User: I have an 87-residue minibinder against a DUF4325 domain-containing protein from Nitrosocosmicus.

Target: MIGMSVVYVEYMKDVFSSTLTMGPDTREELDKTLINVPYTEIILDFSGIKSMSFEFAKEYCSIKNKSNKTVNEVNLPLELMPIMDKASECNSL

Starting binder: SLVKERVVRALERIFERMKGMSVQEKYNIASILADIVIEIMGEDREVEKAVKIAAVAGEPEAFYEALKSKAKSDEELLEFARRIEGL

Structure prediction before any mutation:
């Protein structure tokens, strides 16, 4: 696609930190990253993430489910997969 | 320039092979290309992100412009071309 943005690429560590927890600006930053970008497809690179709270994972999954964009998570550390899976199941309906 | 043309042509060849691949497969290849950029030209998070975006989007001119902004010399651009021509 010449001259047009197709895919948004972002590092979760750059947007937040290596420790993903709920803070006063978390929902706003998730909205900016997952909903308010002018792309239809998003790649989120989880390289360098050391931990993620269940509360963050739930909010992330909730906002991801509201977005009409295709979201691809890459490089999610193995130790974070169970909490992401649990958060995804809690938001399933 | 001849340097730009060589780099862009090599990128075009790779991006043609990426057509039809999944986004995740494209990102894997984009990451390989970005690793080569870092190896030759040094770490730069914004350049790394820019070349990955360009590669996933299949935009060799945008990729080249990101390289040009980082490269210290045409020799670094030529070294990059030689490395990816071997892929």
């Amino acid at each position: 696609m010449i001259g047009m943005s197709v895919v948004y690429v972002e590092y979760m560590k750059d947007v937040f930190s290596s420790t993903l927890t709920m803070g006063p600006d978390t929902r706003e930053e998730l909205d900016k990253t997952l909903i308010n970008v002018p792309y239809t497809e998003i790649i989120l690179d989880f390289s360098g993430i050391k931990s993620m709270s269940f509360e963050f994972a739930k909010e992330y999954c909730s906002i991801k489910n509201k977005s009409n964009k295709t979201v691809n998570e890459v490089n999610l550390p193995l130790e974070l997969m169970p909490i992401m899976d649990k958060a995804s199941e809690c938001n399933s309906l | 320039s001849l340097v730009k043309e060589r780099v862009v042509r090599a990128l075009e060849r790779i991006f043609e092979r990426m057509k039809g691949m999944s986004v995740q497969e494209k990102y894997n290849i984009a990451s390989i290309l970005a690793d080569i950029v870092i190896e030759i030209m040094g770490e730069d998070r914004e350049v790394e992100k820019a070349v990955k975006i360009a590669a996933v989007a299949g935009e060799p001119e945008a990729f080249y412009e990101a390289l040009k902004s980082k490269a210290k010399s045409d020799e670094e651009l030529l070294e990059f071309a030689r490395r990816i021509e071997g892929l």

How does the binder sit?

Expert: All structures and binding outcomes here are predictions from modelled interfaces, not measurements. Two binder helices lie against a site made mostly of strands. From helix 2, V23 meets target E41 and I43, while Y27 rests on target I43, D45 and V74 and hydrogen-bonds to D45.

From helix 3, R45, K49 and K52 form salt bridges with target D14, E10 and D45, respectively. All three also contact target Y11, as does binder E48. Binder I53 covers target V9, and binder V56 meets target V7 and I43.

User: Binder loop residue E59 grazes target G3 and M4, while L78 in helix 5 has no stable contact. Would the E59->Y + L78->E variant bind less well than the start?

Expert: No, it is predicted to bind better and becomes the incumbent. Y59 brushes target M4 and V6, and E78 stays off the target. An aromatic ring may suit those nonpolar neighbours better than a charge, but neither mutation is isolated.

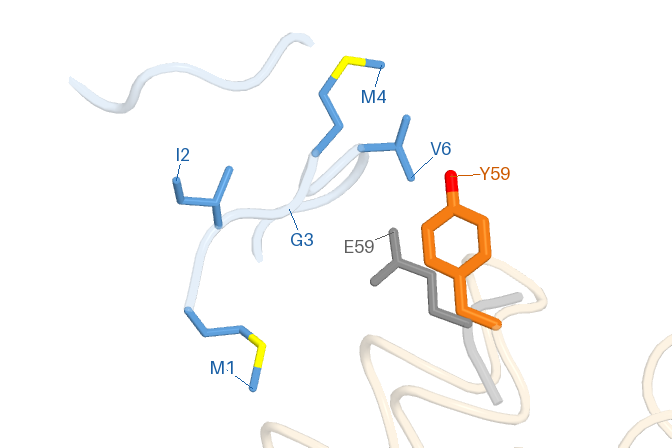
E59->Y is shown near target G3, M4 and V6, with the old side chain gray, the new one orange and target residues blue. Each close-up shows one of several predicted models, with close polar atoms joined by dashes; the description keeps to bonds found in a majority of the models.

User: Binder Y27 lies on target I43 and V74 and hydrogen-bonds to D45. I'm thinking about Y27->M. Worth it?

Expert: Probably not; binding is predicted to fall sharply. Methionine keeps target I43 and V74 but loses D45, probably for want of tyrosine's hydroxyl. New hydrogen bonds from binder Q24 to target N75 do not compensate.

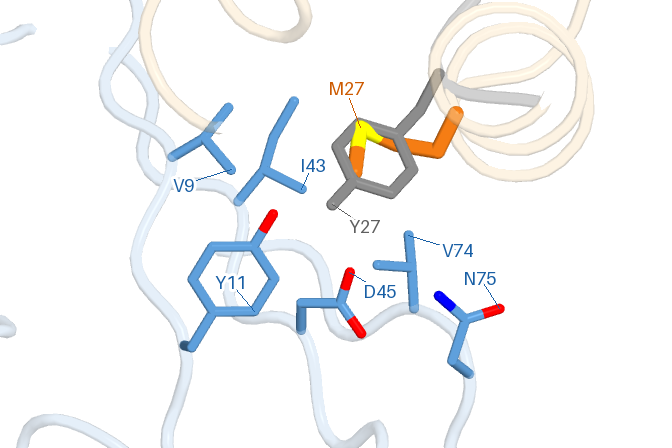
Y27->M is shown with target I43, D45, V74 and N75.

User: Binder M21 sits in a loop without a lasting target contact. Claim: M21->L and the incumbent bind about equally. True or false?

Expert: True, as modelled. Leucine is similarly nonpolar and also leaves the target alone, so M21 stays.

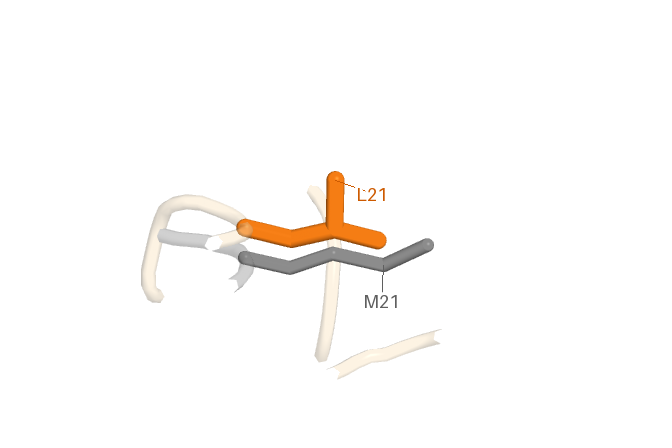
M21->L is shown with no target residue close enough to draw.

User: In helix 3, R45 touches target Y11 and pairs with D14, while V56 meets target I43. How does R45->K + V56->F look for binding?

Expert: Poor; predicted binding deteriorates. K45 keeps the salt bridge but loses target Y11. F56 reaches target V7 and I43, yet binder V23 loses target I43 and binder K52 loses its bridge to target D45. The ring may displace its neighbours, though either mutation could be responsible.

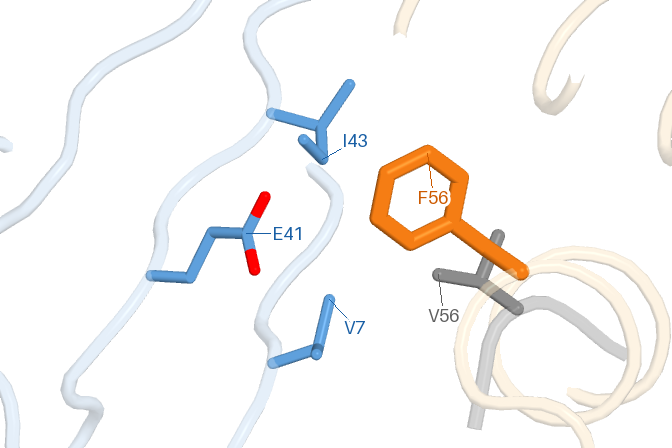
V56->F is shown with target V7, E41 and I43.

User: Binder Y59 brushes target M4 and V6. Would you expect Y59->Q to loosen the hold?

Expert: No, the computed hold is about unchanged. Glutamine grazes only target V6, suggesting the ring is dispensable. The incumbent keeps Y59.

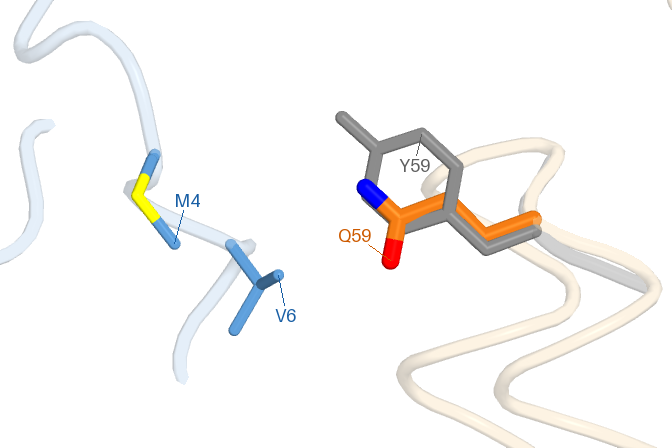
Y59->Q is shown with target M4 and V6.

User: Neither N28 in helix 2 nor D74 in helix 5 consistently touches the target. Would N28->D + D74->E bind less well than the incumbent?

Expert: No, about as well in the prediction, so it is not kept. D28 skims target N75, E74 makes no stable contact, and binder K52 loses its bridge to target D45 without evident net cost.

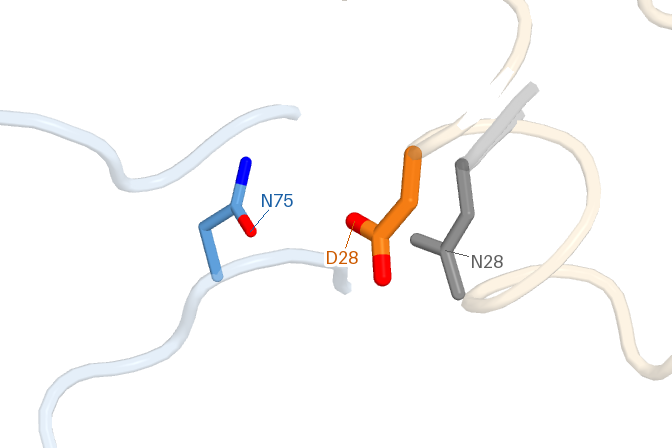
N28->D is shown with target N75.

User: V47 in helix 3 and E75 in helix 5 also lack regular target contacts. Is V47->I + E75->G worth it?

Expert: Not for binding; no change is expected. Neither replacement engages the target, which probably explains it. The incumbent stands.

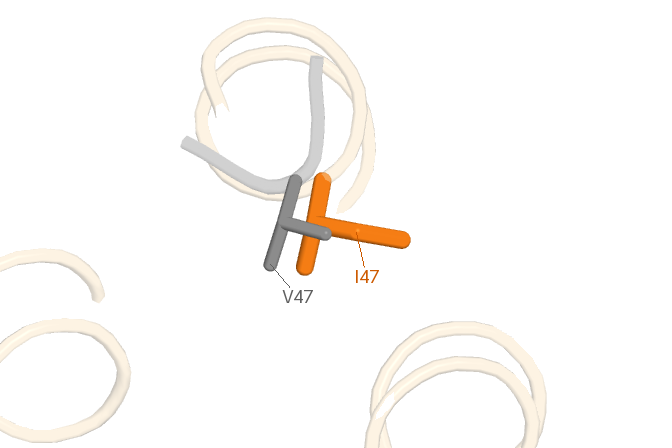
V47->I is shown with no target residue within drawing range.

User: Binder Y27 contacts target I43, D45 and V74, and binder I53 covers target V9. Claim: Y27->D + I53->F binds about as well as the incumbent. True or false?

Expert: False; predicted binding is far worse. The variant cannot be placed reliably, so its contacts are unknown. Aspartate removes the ring and might repel target D45, while phenylalanine might crowd the strand, but their effects cannot be separated.

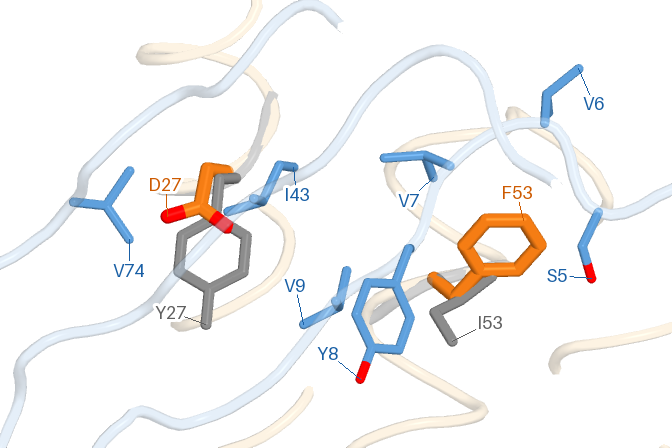
Y27->D + I53->F is laid onto the earlier design's pose, near target V7, V9, I43 and V74.

User: How does Y27->R look, replacing only that ring over target I43, D45 and V74?

Expert: Poor; computed binding drops steeply, and no dependable arrangement emerges. Arginine could in principle pair with target D45, but its charge probably suits the surrounding nonpolar patch badly.

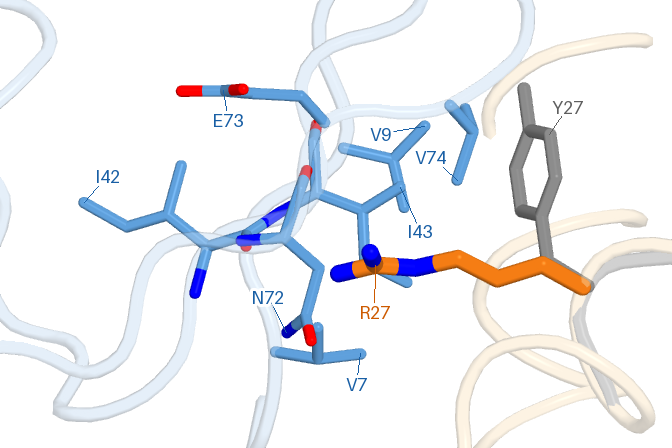
Y27->R is laid onto the earlier design's pose, near target V9, I43 and V74.

User: Binder N28 and V47 still have no firm target contacts. Would you expect N28->D + V47->I to loosen the hold?

Expert: No, it is predicted to tighten it, and this variant becomes the incumbent. Neither new residue touches the target consistently, so contacts do not explain the gain. Each appears earlier in a neutral pair, and neither can take sole credit.

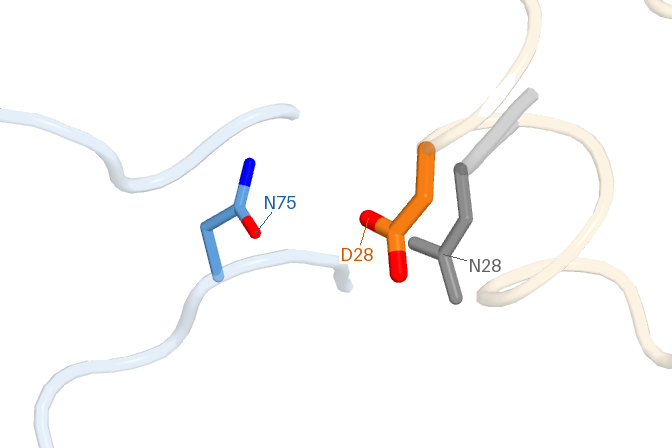
N28->D is shown beside target N75.

User: In this incumbent, Y27 still meets target I43 and V74 and bonds to D45. Would Y27->M bind less well here?

Expert: Yes, far less well by prediction. Methionine touches target V9, I43 and V74 but again loses D45. Nonpolar contact alone seems unable to replace a ring with a hydrogen bond.

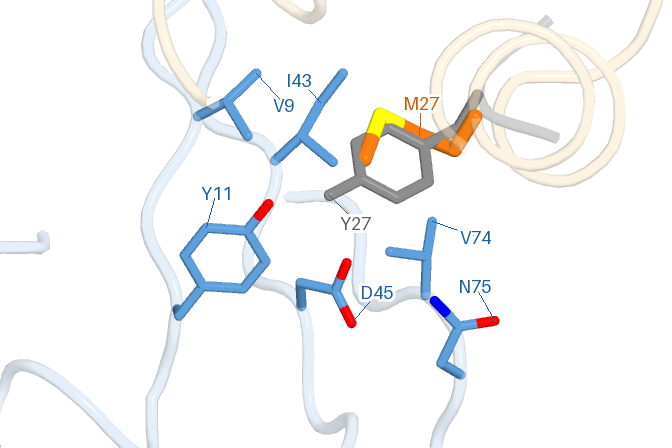
Y27->M is shown with target V9, I43, D45 and V74.

User: In helix 3, E48 hydrogen-bonds to target Y11, while K49 leans on that tyrosine and pairs with target E10. I'm considering E48->V + K49->F. Worth it?

Expert: Probably not; a large loss is predicted. F49 still meets target Y11, but the hydrogen bond and salt bridge vanish, and binder R45 leaves Y11. Losing those polar links is the likely cause, with each mutation's share unclear.

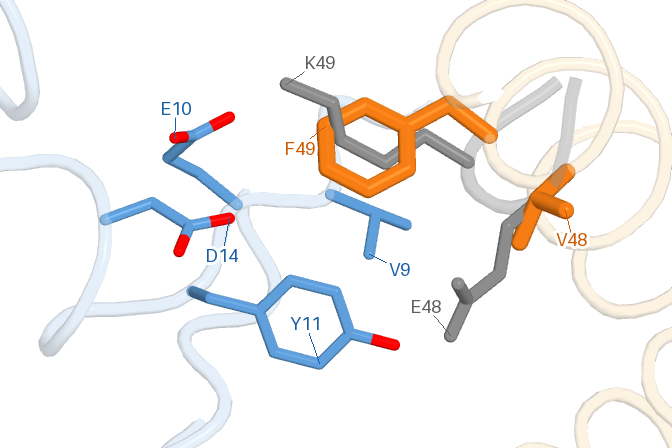
E48->V + K49->F is shown with target V9, E10, Y11 and D14.

User: Binder D28 has no persistent target partner. Claim: D28->Q and the incumbent bind about equally. True or false?

Expert: True, according to the prediction, so D28 stays. Q28 has no partner either, suggesting the charge is unnecessary. Elsewhere, binder R45 and Y59 settle against target D14 and M4, respectively, while binder Q24 leaves target V74.

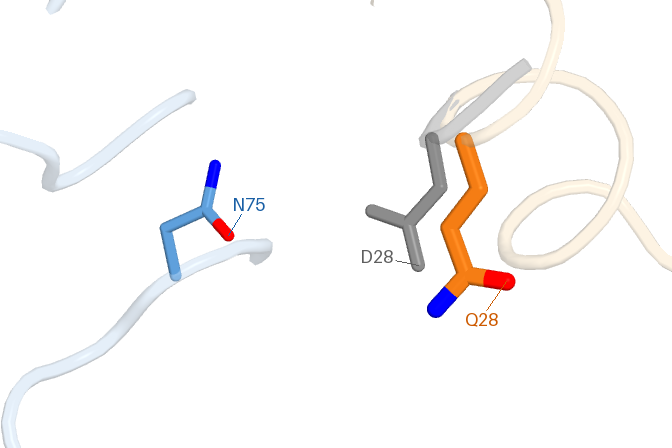
D28->Q is shown with target N75.

User: Binder E48 hydrogen-bonds to target Y11. How does E48->W look on its own?

Expert: Poor; modelled binding is much weaker. Tryptophan only grazes target Y11, and binder R45 loses that contact, although binder Y27 gains a hydrogen bond there. As with valine, the likely problem is losing the carboxylate that accepts a bond from the target's hydroxyl.

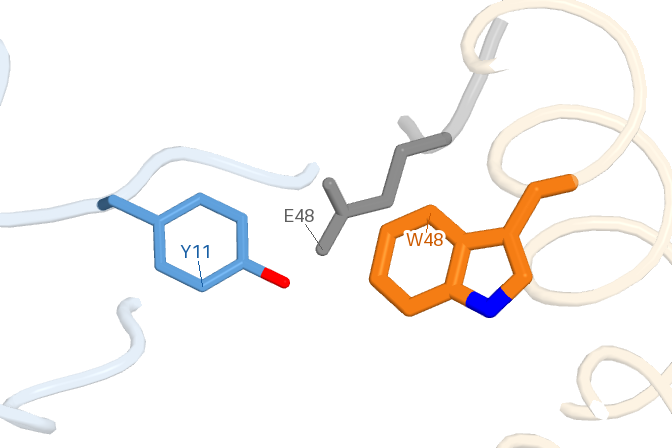
E48->W is shown with target Y11.

User: Binder V23 meets target I43 and N72, and binder V56 also rests on I43. Would you expect V23->L + V56->A to loosen the hold?

Expert: Yes, the predicted hold loosens greatly. L23 keeps its partners and adds target E41, and binder Y27 gains target V9, but A56 loses contact. Alanine is plausibly too short to cover target I43, though leucine may contribute to the loss.

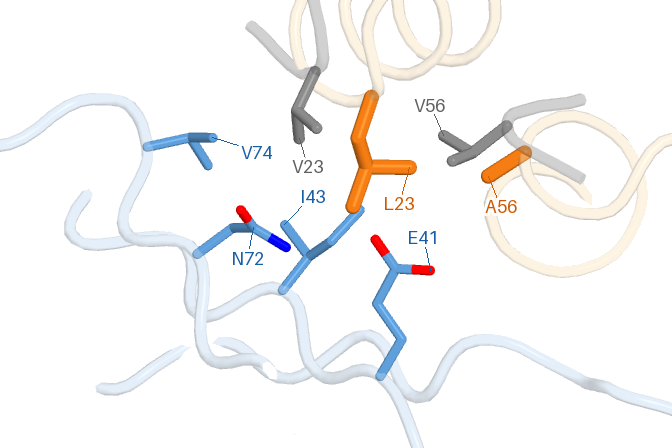
V23->L + V56->A is shown with target E41, I43, N72 and V74.

User: I53 in helix 3 presses against target V9. Would I53->G bind less well than the incumbent?

Expert: No, it is predicted to bind far better and becomes the incumbent. G53 only skims target V7 and V9, but binder Y27 now reaches target V9, and binder K49 lies against target V9 and E10. Removing the side chain probably lets the helix settle closer, outweighing glycine's usual cost to helix stability.

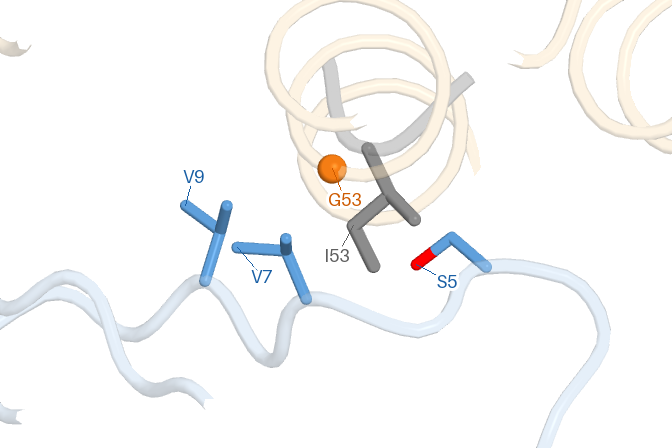
I53->G is shown with target S5, V7 and V9.

User: Binder G53 skims target V7 and V9, and E65 in helix 4 has no stable contact. Is G53->T + E65->Y worth it?

Expert: Probably not; binding is expected to fall a long way. T53 meets target V7, but binder K49 and K52 lose target V9, and binder Y59 no longer rests on target V6. Y65 stays off the target, so branched threonine propping the surfaces apart is the likelier cause, though it is not isolated.

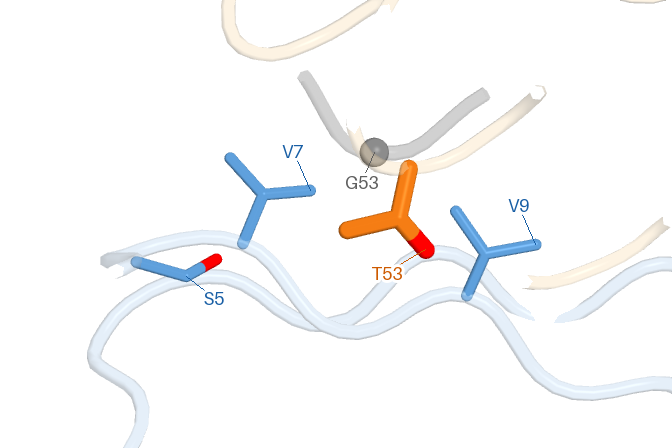
G53->T is shown with target S5, V7 and V9.

User: Which design is best overall?

Expert: The one carrying N28->D + V47->I + I53->G + E59->Y + L78->E. It is predicted to bind far better than the start, with a confidently modelled interface.

Its sequence: SLVKERVVRALERIFERMKGMSVQEKYDIASILADIVIEIMGEDREIEKAVKGAAVAGYPEAFYEALKSKAKSDEELEEFARRIEGL

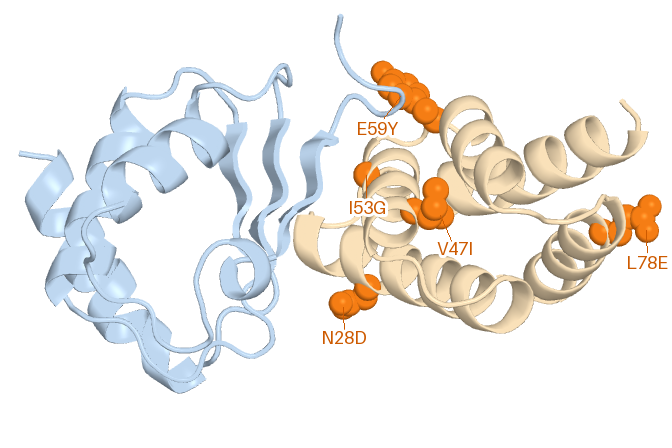
The whole final complex is shown with the target pale blue, the binder pale orange and side chains that differ from the start as orange spheres.

User: What does this target want from a binder?

Expert: The predictions favor close nonpolar cover of target V9, I43 and V74, bordered by polar links. That means tyrosine at binder position 27, which also bonds to target D45, valines at binder 23 and 56 against target I43, and glycine at binder 53, apparently to make room.

Around target Y11, they favor binder E48 and K52 as hydrogen-bond partners, with binder R45 and K49 bridging to target D14 and E10. At the edges, binder Q24 bonds to target N75, and binder positions 28 and 59 tolerate glutamine.

They disfavor replacing binder Y27, putting a hydrophobic residue at 48 or adding bulk at 53. Paired mutations also caution against resizing V56 or removing the charge of K49.